# Nanobody replacements against the acetolactate synthase 2 small subunit

The target is the acetolactate synthase 2 small subunit from Alteromonadaceae.

Target sequence: MNYQIDLLLADQPAVLERVLQTTRYRGFRINQLNMQPTASQLKVSMQVYGKQPINILTTQLHKLYDLASLECQAQQNSTLGRRSLAAQTLPKTA

Starting nanobody, numbered sequentially along the chain: QVQLVESGGGLVQPGGSLRLSCAASGFLIQYYETYWVRQAPGKGPEWLSHMSKYRGTTKYTDSVKGRFTISRDNAKNTLYLQMNSLKPDDTAVYYCVAESVINGGLKYWGQGTQVTVSS

Modelled complex:
Amino acid sequence: MNYQIDLLLADQPAVLERVLQTTRYRGFRINQLNMQPTASQLKVSMQVYGKQPINILTTQLHKLYDLASLECQAQQNSTLGRRSLAAQTLPKTA
Amino acid sequence: QVQLVESGGGLVQPGGSLRLSCAASGFLIQYYETYWVRQAPGKGPEWLSHMSKYRGTTKYTDSVKGRFTISRDNAKNTLYLQMNSLKPDDTAVYYCVAESVINGGLKYWGQGTQVTVSS
Repeated sequence: MNYQIDLLLADQPAVLERVLQTTRYRGFRINQLNMQPTASQLKVSMQVYGKQPINILTTQLHKLYDLASLECQAQQNSTLGRRSLAAQTLPKTA
Repeated sequence: QVQLVESGGGLVQPGGSLRLSCAASGFLIQYYETYWVRQAPGKGPEWLSHMSKYRGTTKYTDSVKGRFTISRDNAKNTLYLQMNSLKPDDTAVYYCVAESVINGGLKYWGQGTQVTVSS
């Protein structure tokens, strides 16, 4: 099962290494990883796959001291059945 | 594939109760900021309640505090709004909203469910 995990971390020494160590230790394979510094934070976007429930990984990532935010999407193979959420915008008032 | 689908709306008498459901698909709802918003005819949107990601800390606007309860079932990937002591002024279309803090505050909206409170 493939997942997209987005992290917002404090930009501190070894923070990326802790993310990678946690991911490896929980038995997930990283297929893609992007890291982008922002003003005072580090944005890490990674695509992972594993056979275990994703909460095994996301629960441990959530416990990282430097984590400001974590978001997770389940990525179906080729995004079959996907509908753009933009088509479900709030109707205008009145 | 990110989608939110509200259900559970309907017609109810003043003083009655309803429970709204918001089924999420394509993302794990517990990792997003979530809200209930309503819009009455001829009025702007009113942000009623917020549940924080992870811990599920809740906040309410004064007009619904004590009457409405937001909750989340992570196993069902579903957000709820329990509405008690309903008043005619609660008549509106109710939307659930999920917010991606990491991706620029992008908000995902459901289609809405109508709640009508009248005698």

All structures and outcomes here come from computation, not from measurements of binding.

## Step 1

What happens on changing the nanobody's glycine 26 to serine in CDR1 and serine 100 to valine in CDR3?

Prediction: The variant ranks worse, and the model cannot place it reliably. In the parent sequence, Gly26 grazes target Gln73 and Ala74, while Ser100 hydrogen-bonds to target Glu71. Valine lacks the hydroxyl for that bond, but either replacement could be responsible.

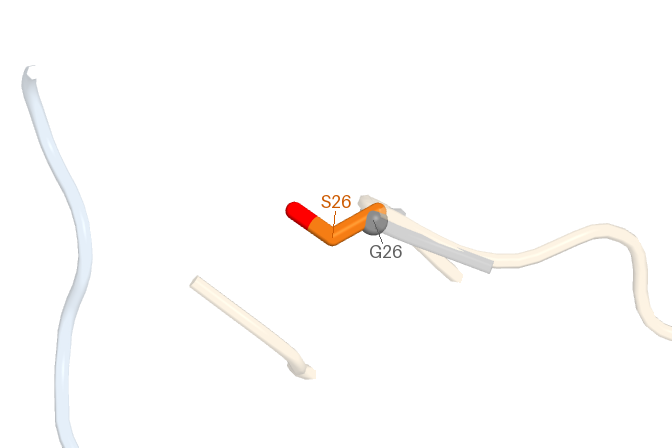
Glycine 26 to serine on the parent's pose, with old side chains gray and new ones orange; target residues, blue in these close-ups, are too distant to appear. The close-ups each come from a single predicted structure, whose polar contacts are dashed; the description keeps to bonds found in a majority of the models.

## Step 2

How does the nanobody fare with phenylalanine 27 to tyrosine and tyrosine 31 to aspartate, both in CDR1?

Prediction: It is predicted to bind worse, with no dependable placement. Phe27 rests against target Gln73; Tyr31 lies against target Thr58 and Leu70, hydrogen-bonding to the threonine. A short, charged aspartate may cover this patch poorly, although its effect is not isolated.

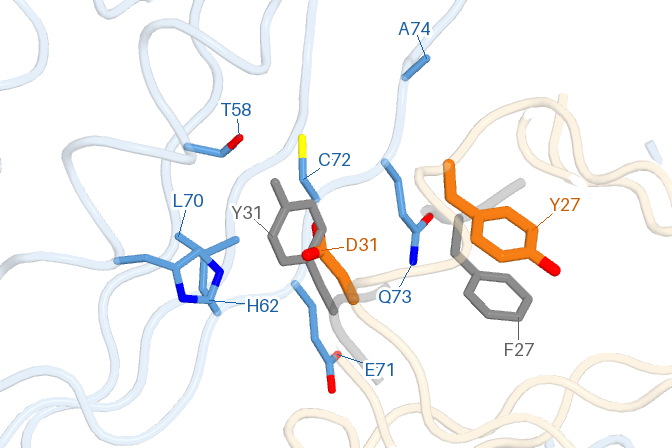
Phenylalanine 27 to tyrosine and tyrosine 31 to aspartate, with target Thr58, Leu70 and Gln73.

## Step 3

What does leucine 28 to tyrosine do in CDR1?

Prediction: The ranking is essentially unchanged. Tyrosine keeps leucine's packing and backbone hydrogen bond with target Cys72, and also reaches target Tyr3 and Ile54. Elsewhere, binder Lys53 loses its salt bridge to target Glu71, perhaps offsetting the added contact. The parent sequence stays.

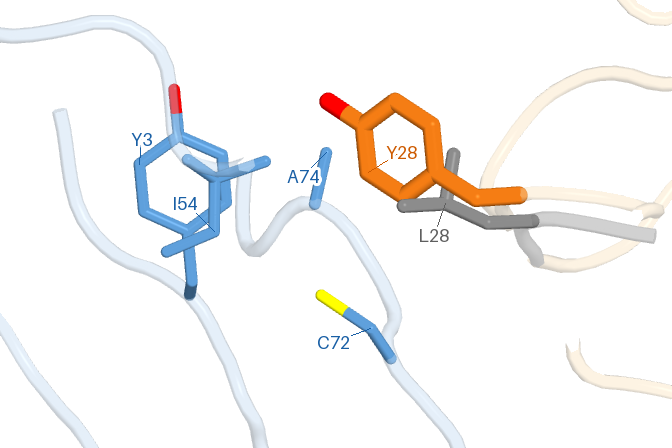
Leucine 28 to tyrosine, with target Tyr3, Ile54 and Cys72.

## Step 4

Does valine 101 to glutamine in CDR3 make a difference?

Prediction: It ranks about the same and is not kept. Both residues hydrogen-bond to target Glu71 through their backbone, which probably explains the tolerance. Binder Lys53 again loses its salt bridge.

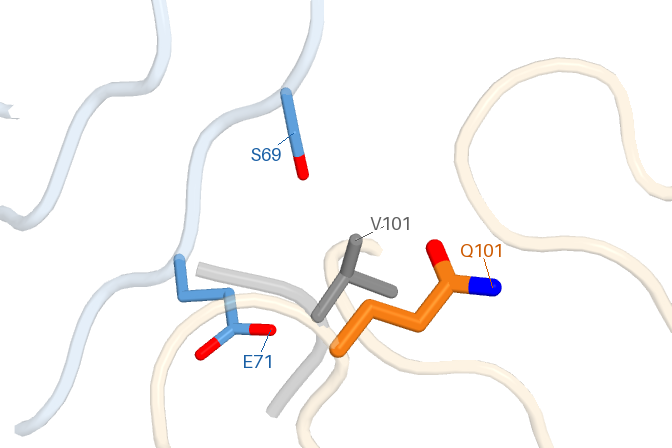
Valine 101 to glutamine, with target Ser69 and Glu71.

## Step 5

What follows from tyrosine 31 to tryptophan in CDR1 with tyrosine 108 to isoleucine in CDR3?

Prediction: The pair ranks better and enters the parent sequence. Trp31 gives up tyrosine's hydrogen bond to target Thr58, but its broader ring covers His62 and Glu71 as well as Thr58 and Leu70. Tyr108 only brushed target Gln73, whereas Ile108 sits against target Leu85 and Gln88.

The pose shifts: binder Lys53 gains a hydrogen bond to the backbone of target Leu70, while binder Tyr54 loses its bond and packing there. Wider nonpolar contact may help, but neither replacement can be credited alone.

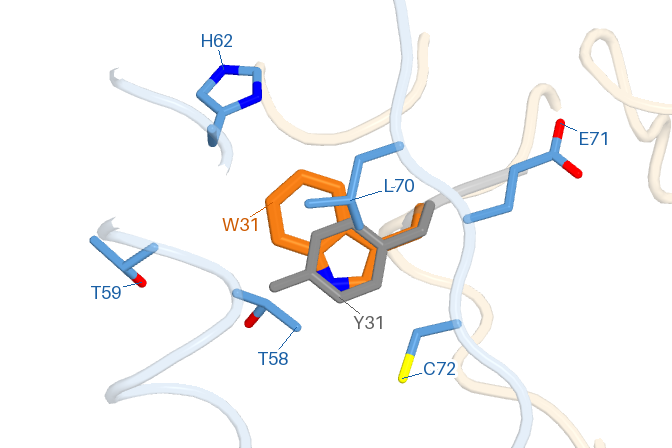
Tyrosine 31 to tryptophan, with target Thr58, His62, Leu70 and Glu71.

## Step 6

What is the effect of lysine 107 to alanine in CDR3?

Prediction: The predicted effect is negative. Lysine skims target Gln88 and Thr89; alanine skims Ala86, Ala87 and Gln88. The pose moves, bringing framework Trp47 against target Pro91. These light contacts do not explain the decline.

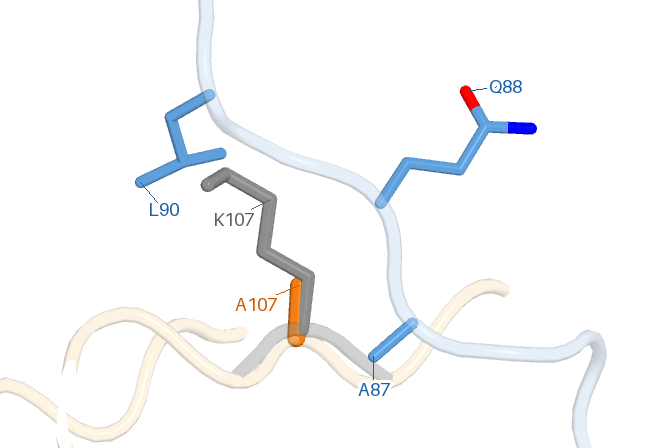
Lysine 107 to alanine, with the old binder on the new pose near target Ala87, Gln88 and Leu90.

## Step 7

How does leucine 106 to threonine in CDR3 compare?

Prediction: Its rank is much the same. Leucine leans on target Leu85, while the smaller, polar threonine finds no lasting partner and the pose shifts. That hydrophobic contact appears dispensable. The parent sequence keeps leucine.

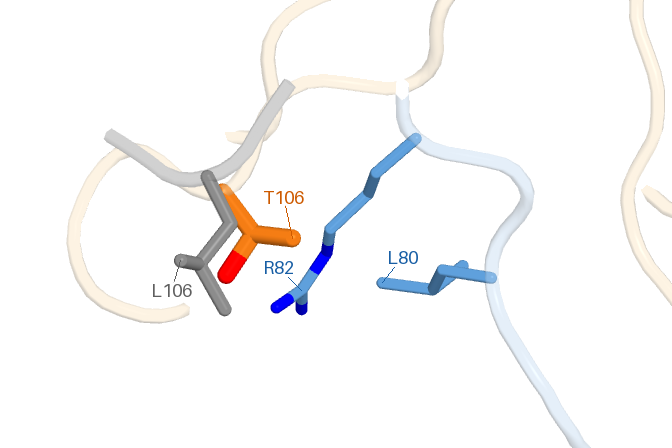
Leucine 106 to threonine, with the old binder on the new pose near target Leu80 and Arg82.

## Step 8

What comes of tyrosine 32 to aspartate in CDR1 with isoleucine 102 to valine in CDR3?

Prediction: The variant is far less likely to bind, by the model, and its position is uncertain. Tyr32 contacts target Glu71 and Leu85 and hydrogen-bonds to the Cys72 backbone. Ile102 nestles among target Asp6, Leu7, Leu8, Lys43, Ser69, Leu70 and Glu71. Aspartate could repel Glu71, and valine could underfill the site; the pairing leaves both possibilities open.

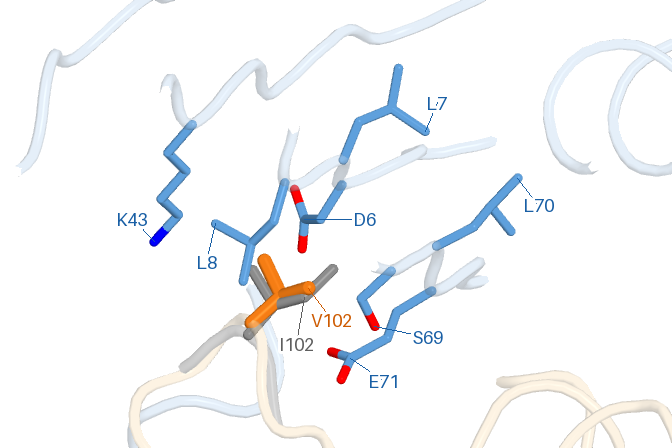
Isoleucine 102 to valine on the parent's pose, with target Leu8, Lys43 and Glu71.

## Step 9

And what of lysine 107 to asparagine in CDR3?

Prediction: This ranks worse. Of lysine's faint target contacts, asparagine retains only Gln88. The pose shifts, and binder Leu28 meets target Ile54. Alanine and asparagine both remove length and positive charge, so either property might matter, though the contacts offer no clear explanation.

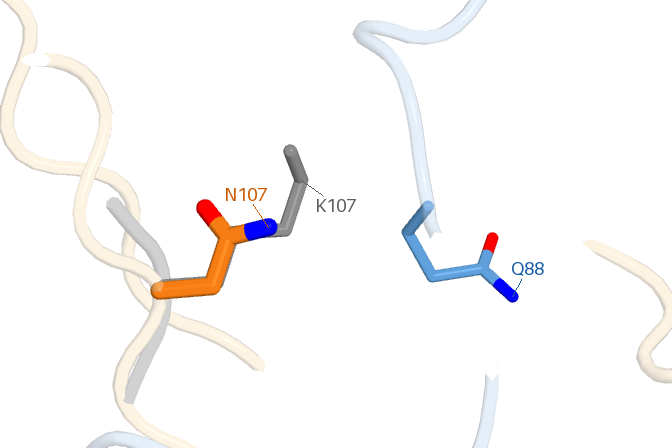
Lysine 107 to asparagine, with the old binder on the new pose near target Gln88.

## Step 10

What does the model make of tyrosine 54 to proline in CDR2?

Prediction: It is predicted to bind better, and Pro54 is carried forward. Both residues rest against target His62, so the contacts do not account for the gain. Proline restricts the backbone and may steady the loop beside binder Lys53.

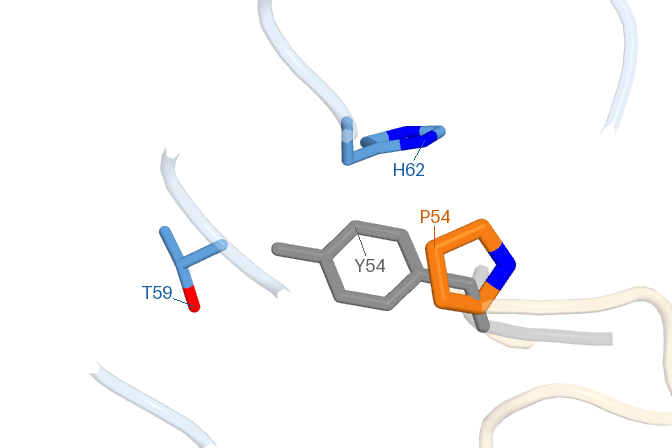
Tyrosine 54 to proline, with target Thr59 and His62.

## Step 11

How does tryptophan 31 to tyrosine in CDR1 fare alongside lysine 53 to histidine in CDR2?

Prediction: The combination ranks far worse. Tyr31 regains its hydrogen bond to target Thr58 but loses contact with Glu71. Lys53 hydrogen-bonds to target Ser69 and the Leu70 backbone and forms a salt bridge with Glu71; the shorter, mostly neutral histidine merely brushes Leu70. Binder Tyr32 also loses packing against target Cys72. Losing lysine's bonds is a plausible cause, but both replacements may contribute.

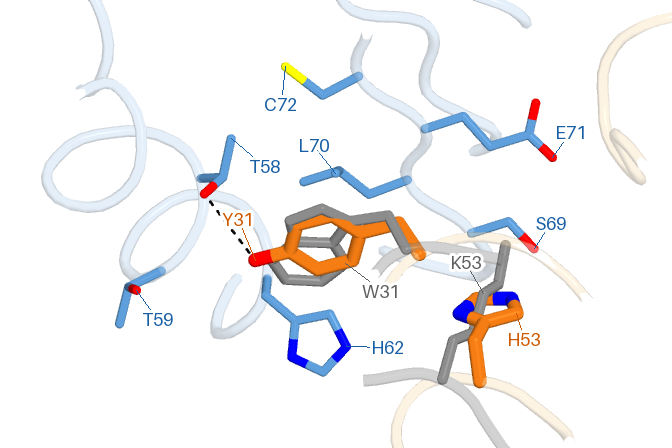
Tryptophan 31 to tyrosine and lysine 53 to histidine, with target Thr58, Ser69, Leu70 and Glu71.

## Step 12

What results from isoleucine 102 to asparagine in CDR3?

Prediction: Predicted binding is much worse. Asparagine keeps the backbone bond to target Glu71 and adds hydrogen bonds to Ser69 and the Asp6 backbone, but its packing shrinks to Leu8 and Glu71. Neighboring binder Asn103 loses its bonds to target Asp6 and Lys43. The new polar bonds apparently cannot replace isoleucine's hydrophobic fit across these strands.

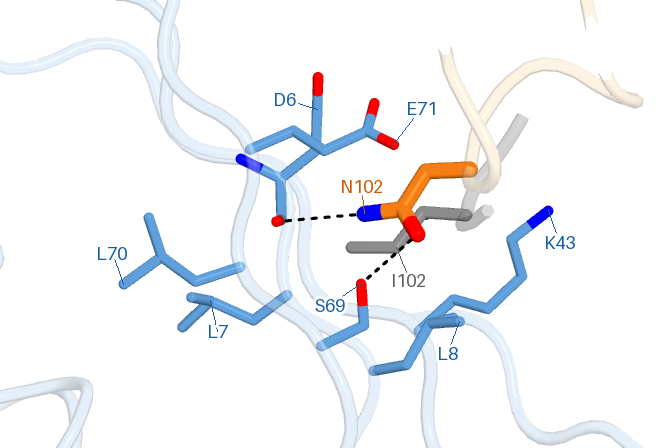
Isoleucine 102 to asparagine, with target Asp6, Leu8, Ser69 and Glu71.

## Step 13

Where does CDR1's phenylalanine 27 to tyrosine, with leucine 28 to lysine, leave the design?

Prediction: It ranks far worse, without a trustworthy arrangement on the target. In the parent sequence, Phe27 meets target Gln73 and Leu28 lies along target Cys72. Both replacements add polarity, and lysine may be awkward where leucine and tyrosine fit, but neither is tested alone.

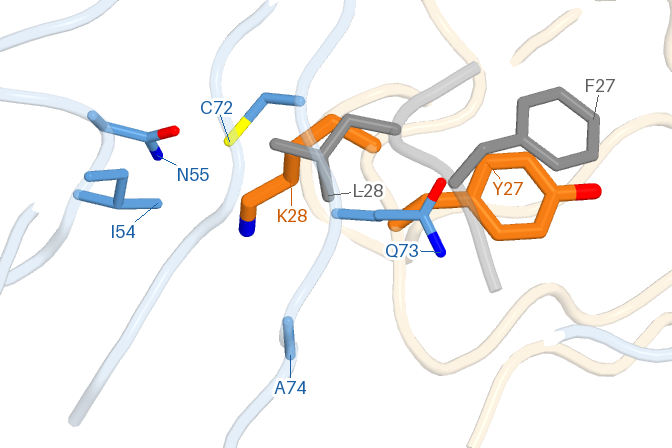
Phenylalanine 27 to tyrosine and leucine 28 to lysine, with target Ile54, Cys72 and Gln73.

## Step 14

What if phenylalanine 27 to tyrosine in CDR1 accompanies proline 54 to leucine in CDR2?

Prediction: The predicted effect is strongly negative, and the complex is too uncertain to read. The original residues contact target Gln73 and His62, respectively. Leucine removes proline's backbone restraint. Every variant with Tyr27 has also fared badly, casting suspicion on its hydroxyl, although another replacement is always present.

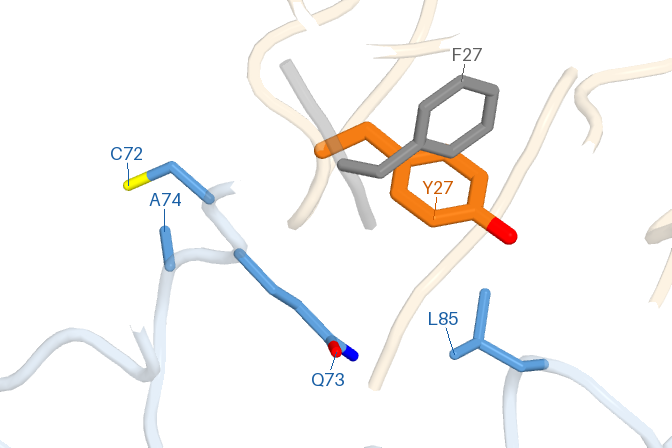
Phenylalanine 27 to tyrosine, with target Cys72, Gln73 and Ala74.

## Step 15

What does lysine 53 to threonine do in CDR2?

Prediction: Binding is less likely, by the model. Threonine makes no stable target contact, forfeiting lysine's bonds to Ser69, Leu70 and Glu71, although framework Tyr95 gains contact with target Pro91. Since losing only the salt bridge was tolerated earlier, lysine's reach and hydrogen bonding probably matter alongside its charge.

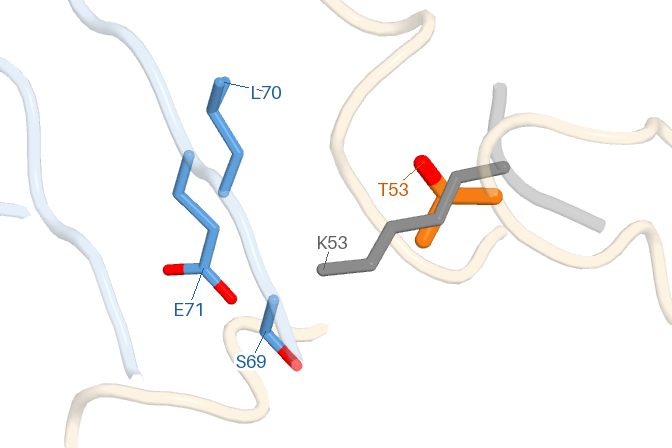
Lysine 53 to threonine, with target Ser69, Leu70 and Glu71.

## Step 16

How does phenylalanine 27 to methionine in CDR1 rank?

Prediction: It ranks level with the parent sequence and is not adopted. The ring's packing against target Gln73 gives way to glancing contacts with Cys72, Gln73 and Ala74. An aromatic side chain seems unnecessary here.

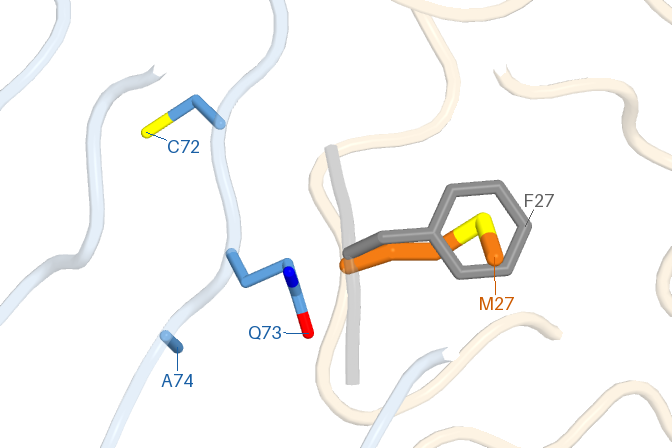
Phenylalanine 27 to methionine, with target Cys72, Gln73 and Ala74.

## Step 17

What about phenylalanine 27 to leucine in CDR1?

Prediction: The predicted effect is positive, and Leu27 joins the parent sequence. Leucine only grazes target Cys72 and Gln73, but binder Leu28 now reaches target Tyr3. Binder Asn103 loses its bond to target Asp6. A compact, branched side chain may seat the loop better than phenylalanine or flexible methionine.

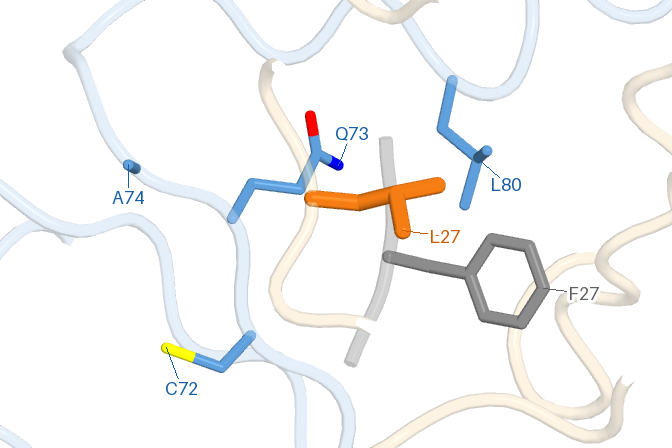
Phenylalanine 27 to leucine, with target Cys72, Gln73 and Ala74.

## Step 18

What follows from tyrosine 32 to serine in CDR1 with lysine 107 to histidine in CDR3?

Prediction: The variant is predicted to bind far worse, and no credible placement emerges. Serine lacks the ring that lies against target Glu71 and Cys72, and is probably too short to reach the Cys72 backbone. Lys107 has no persistent target contact here, yet replacing it hurt earlier, so either change may contribute.

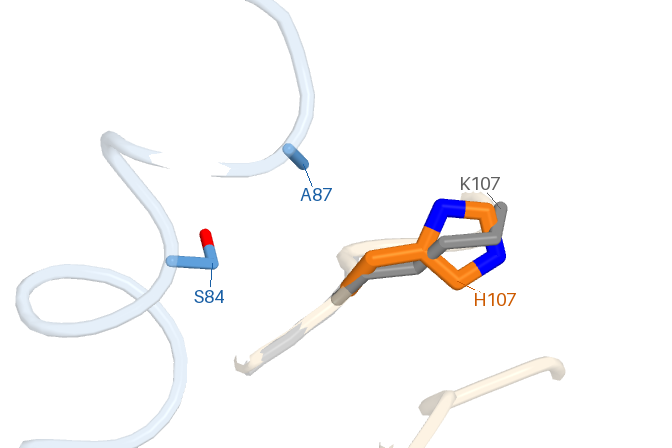
Lysine 107 to histidine on the parent's pose, with target Ser84 and Ala87.

## Step 19

What is the effect of serine 100 to threonine in CDR3?

Prediction: It ranks worse. Threonine preserves the hydrogen bond to target Glu71, and binder Asn103 regains its bond to target Asp6, so the contacts do not explain the loss. Branching may crowd this position, which would also fit the earlier valine variant.

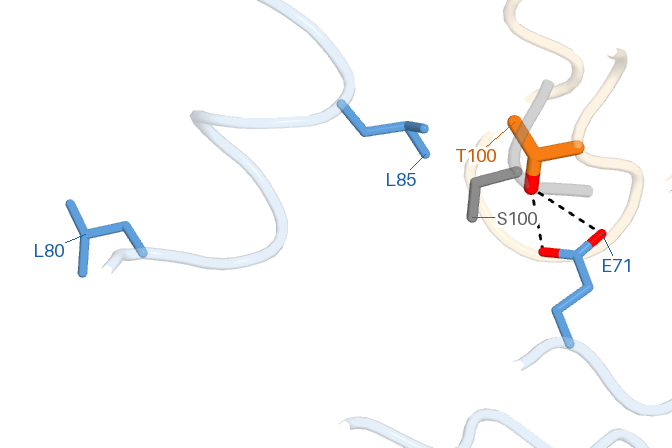
Serine 100 to threonine, with target Glu71, Leu80 and Leu85.

## What this target wants from a binder

The best design comes from step 17. It carries Leu27, Trp31, Pro54 and Ile108, ranks far better than the start, and has a confidently predicted interface.

Final sequence: QVQLVESGGGLVQPGGSLRLSCAASGLLIQWYETYWVRQAPGKGPEWLSHMSKPRGTTKYTDSVKGRFTISRDNAKNTLYLQMNSLKPDDTAVYYCVAESVINGGLKIWGQGTQVTVSS

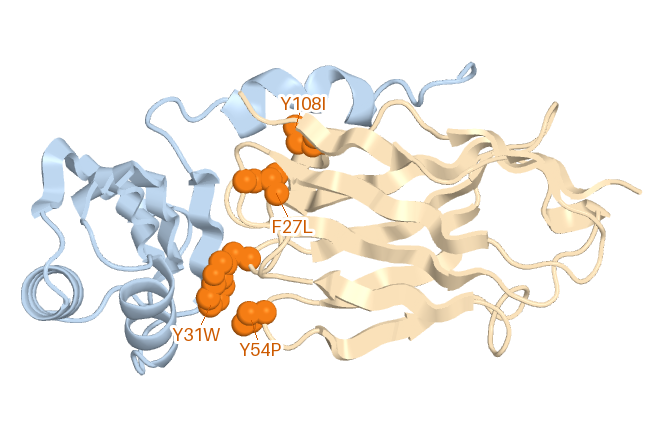
The final complex, with the target pale blue, the binder pale orange and side chains that differ from the start as orange spheres.

The predictions favor a binder built around the target strand from Ser69 to Ala74. Binder Gly26 and Leu28 pair with its backbone at Ala74 and Cys72, while Val101 and Ile102 use their backbones to bond to Glu71. Among binder side chains, they favor hydrophobic Ile102 across the strands, long, positive Lys53 reaching target Ser69 to Glu71, and a small hydroxyl at 100 for Glu71. Asn103 bonds to target Lys43, and framework Pro45 and Trp109 flank target Leu90.

Compact, nonpolar Leu27 and rigid Pro54 are each favored on their own. Evidence for aromatic Trp31 and Tyr32, and for Ile108, comes from paired replacements. Positions 28, 101 and 106 tolerate some change.

The predictions argue against asparagine at 102, shortening Lys53 or Lys107, and branching at 100. Less certainly, they discourage tyrosine at 27 and small polar or acidic residues at 31 and 32.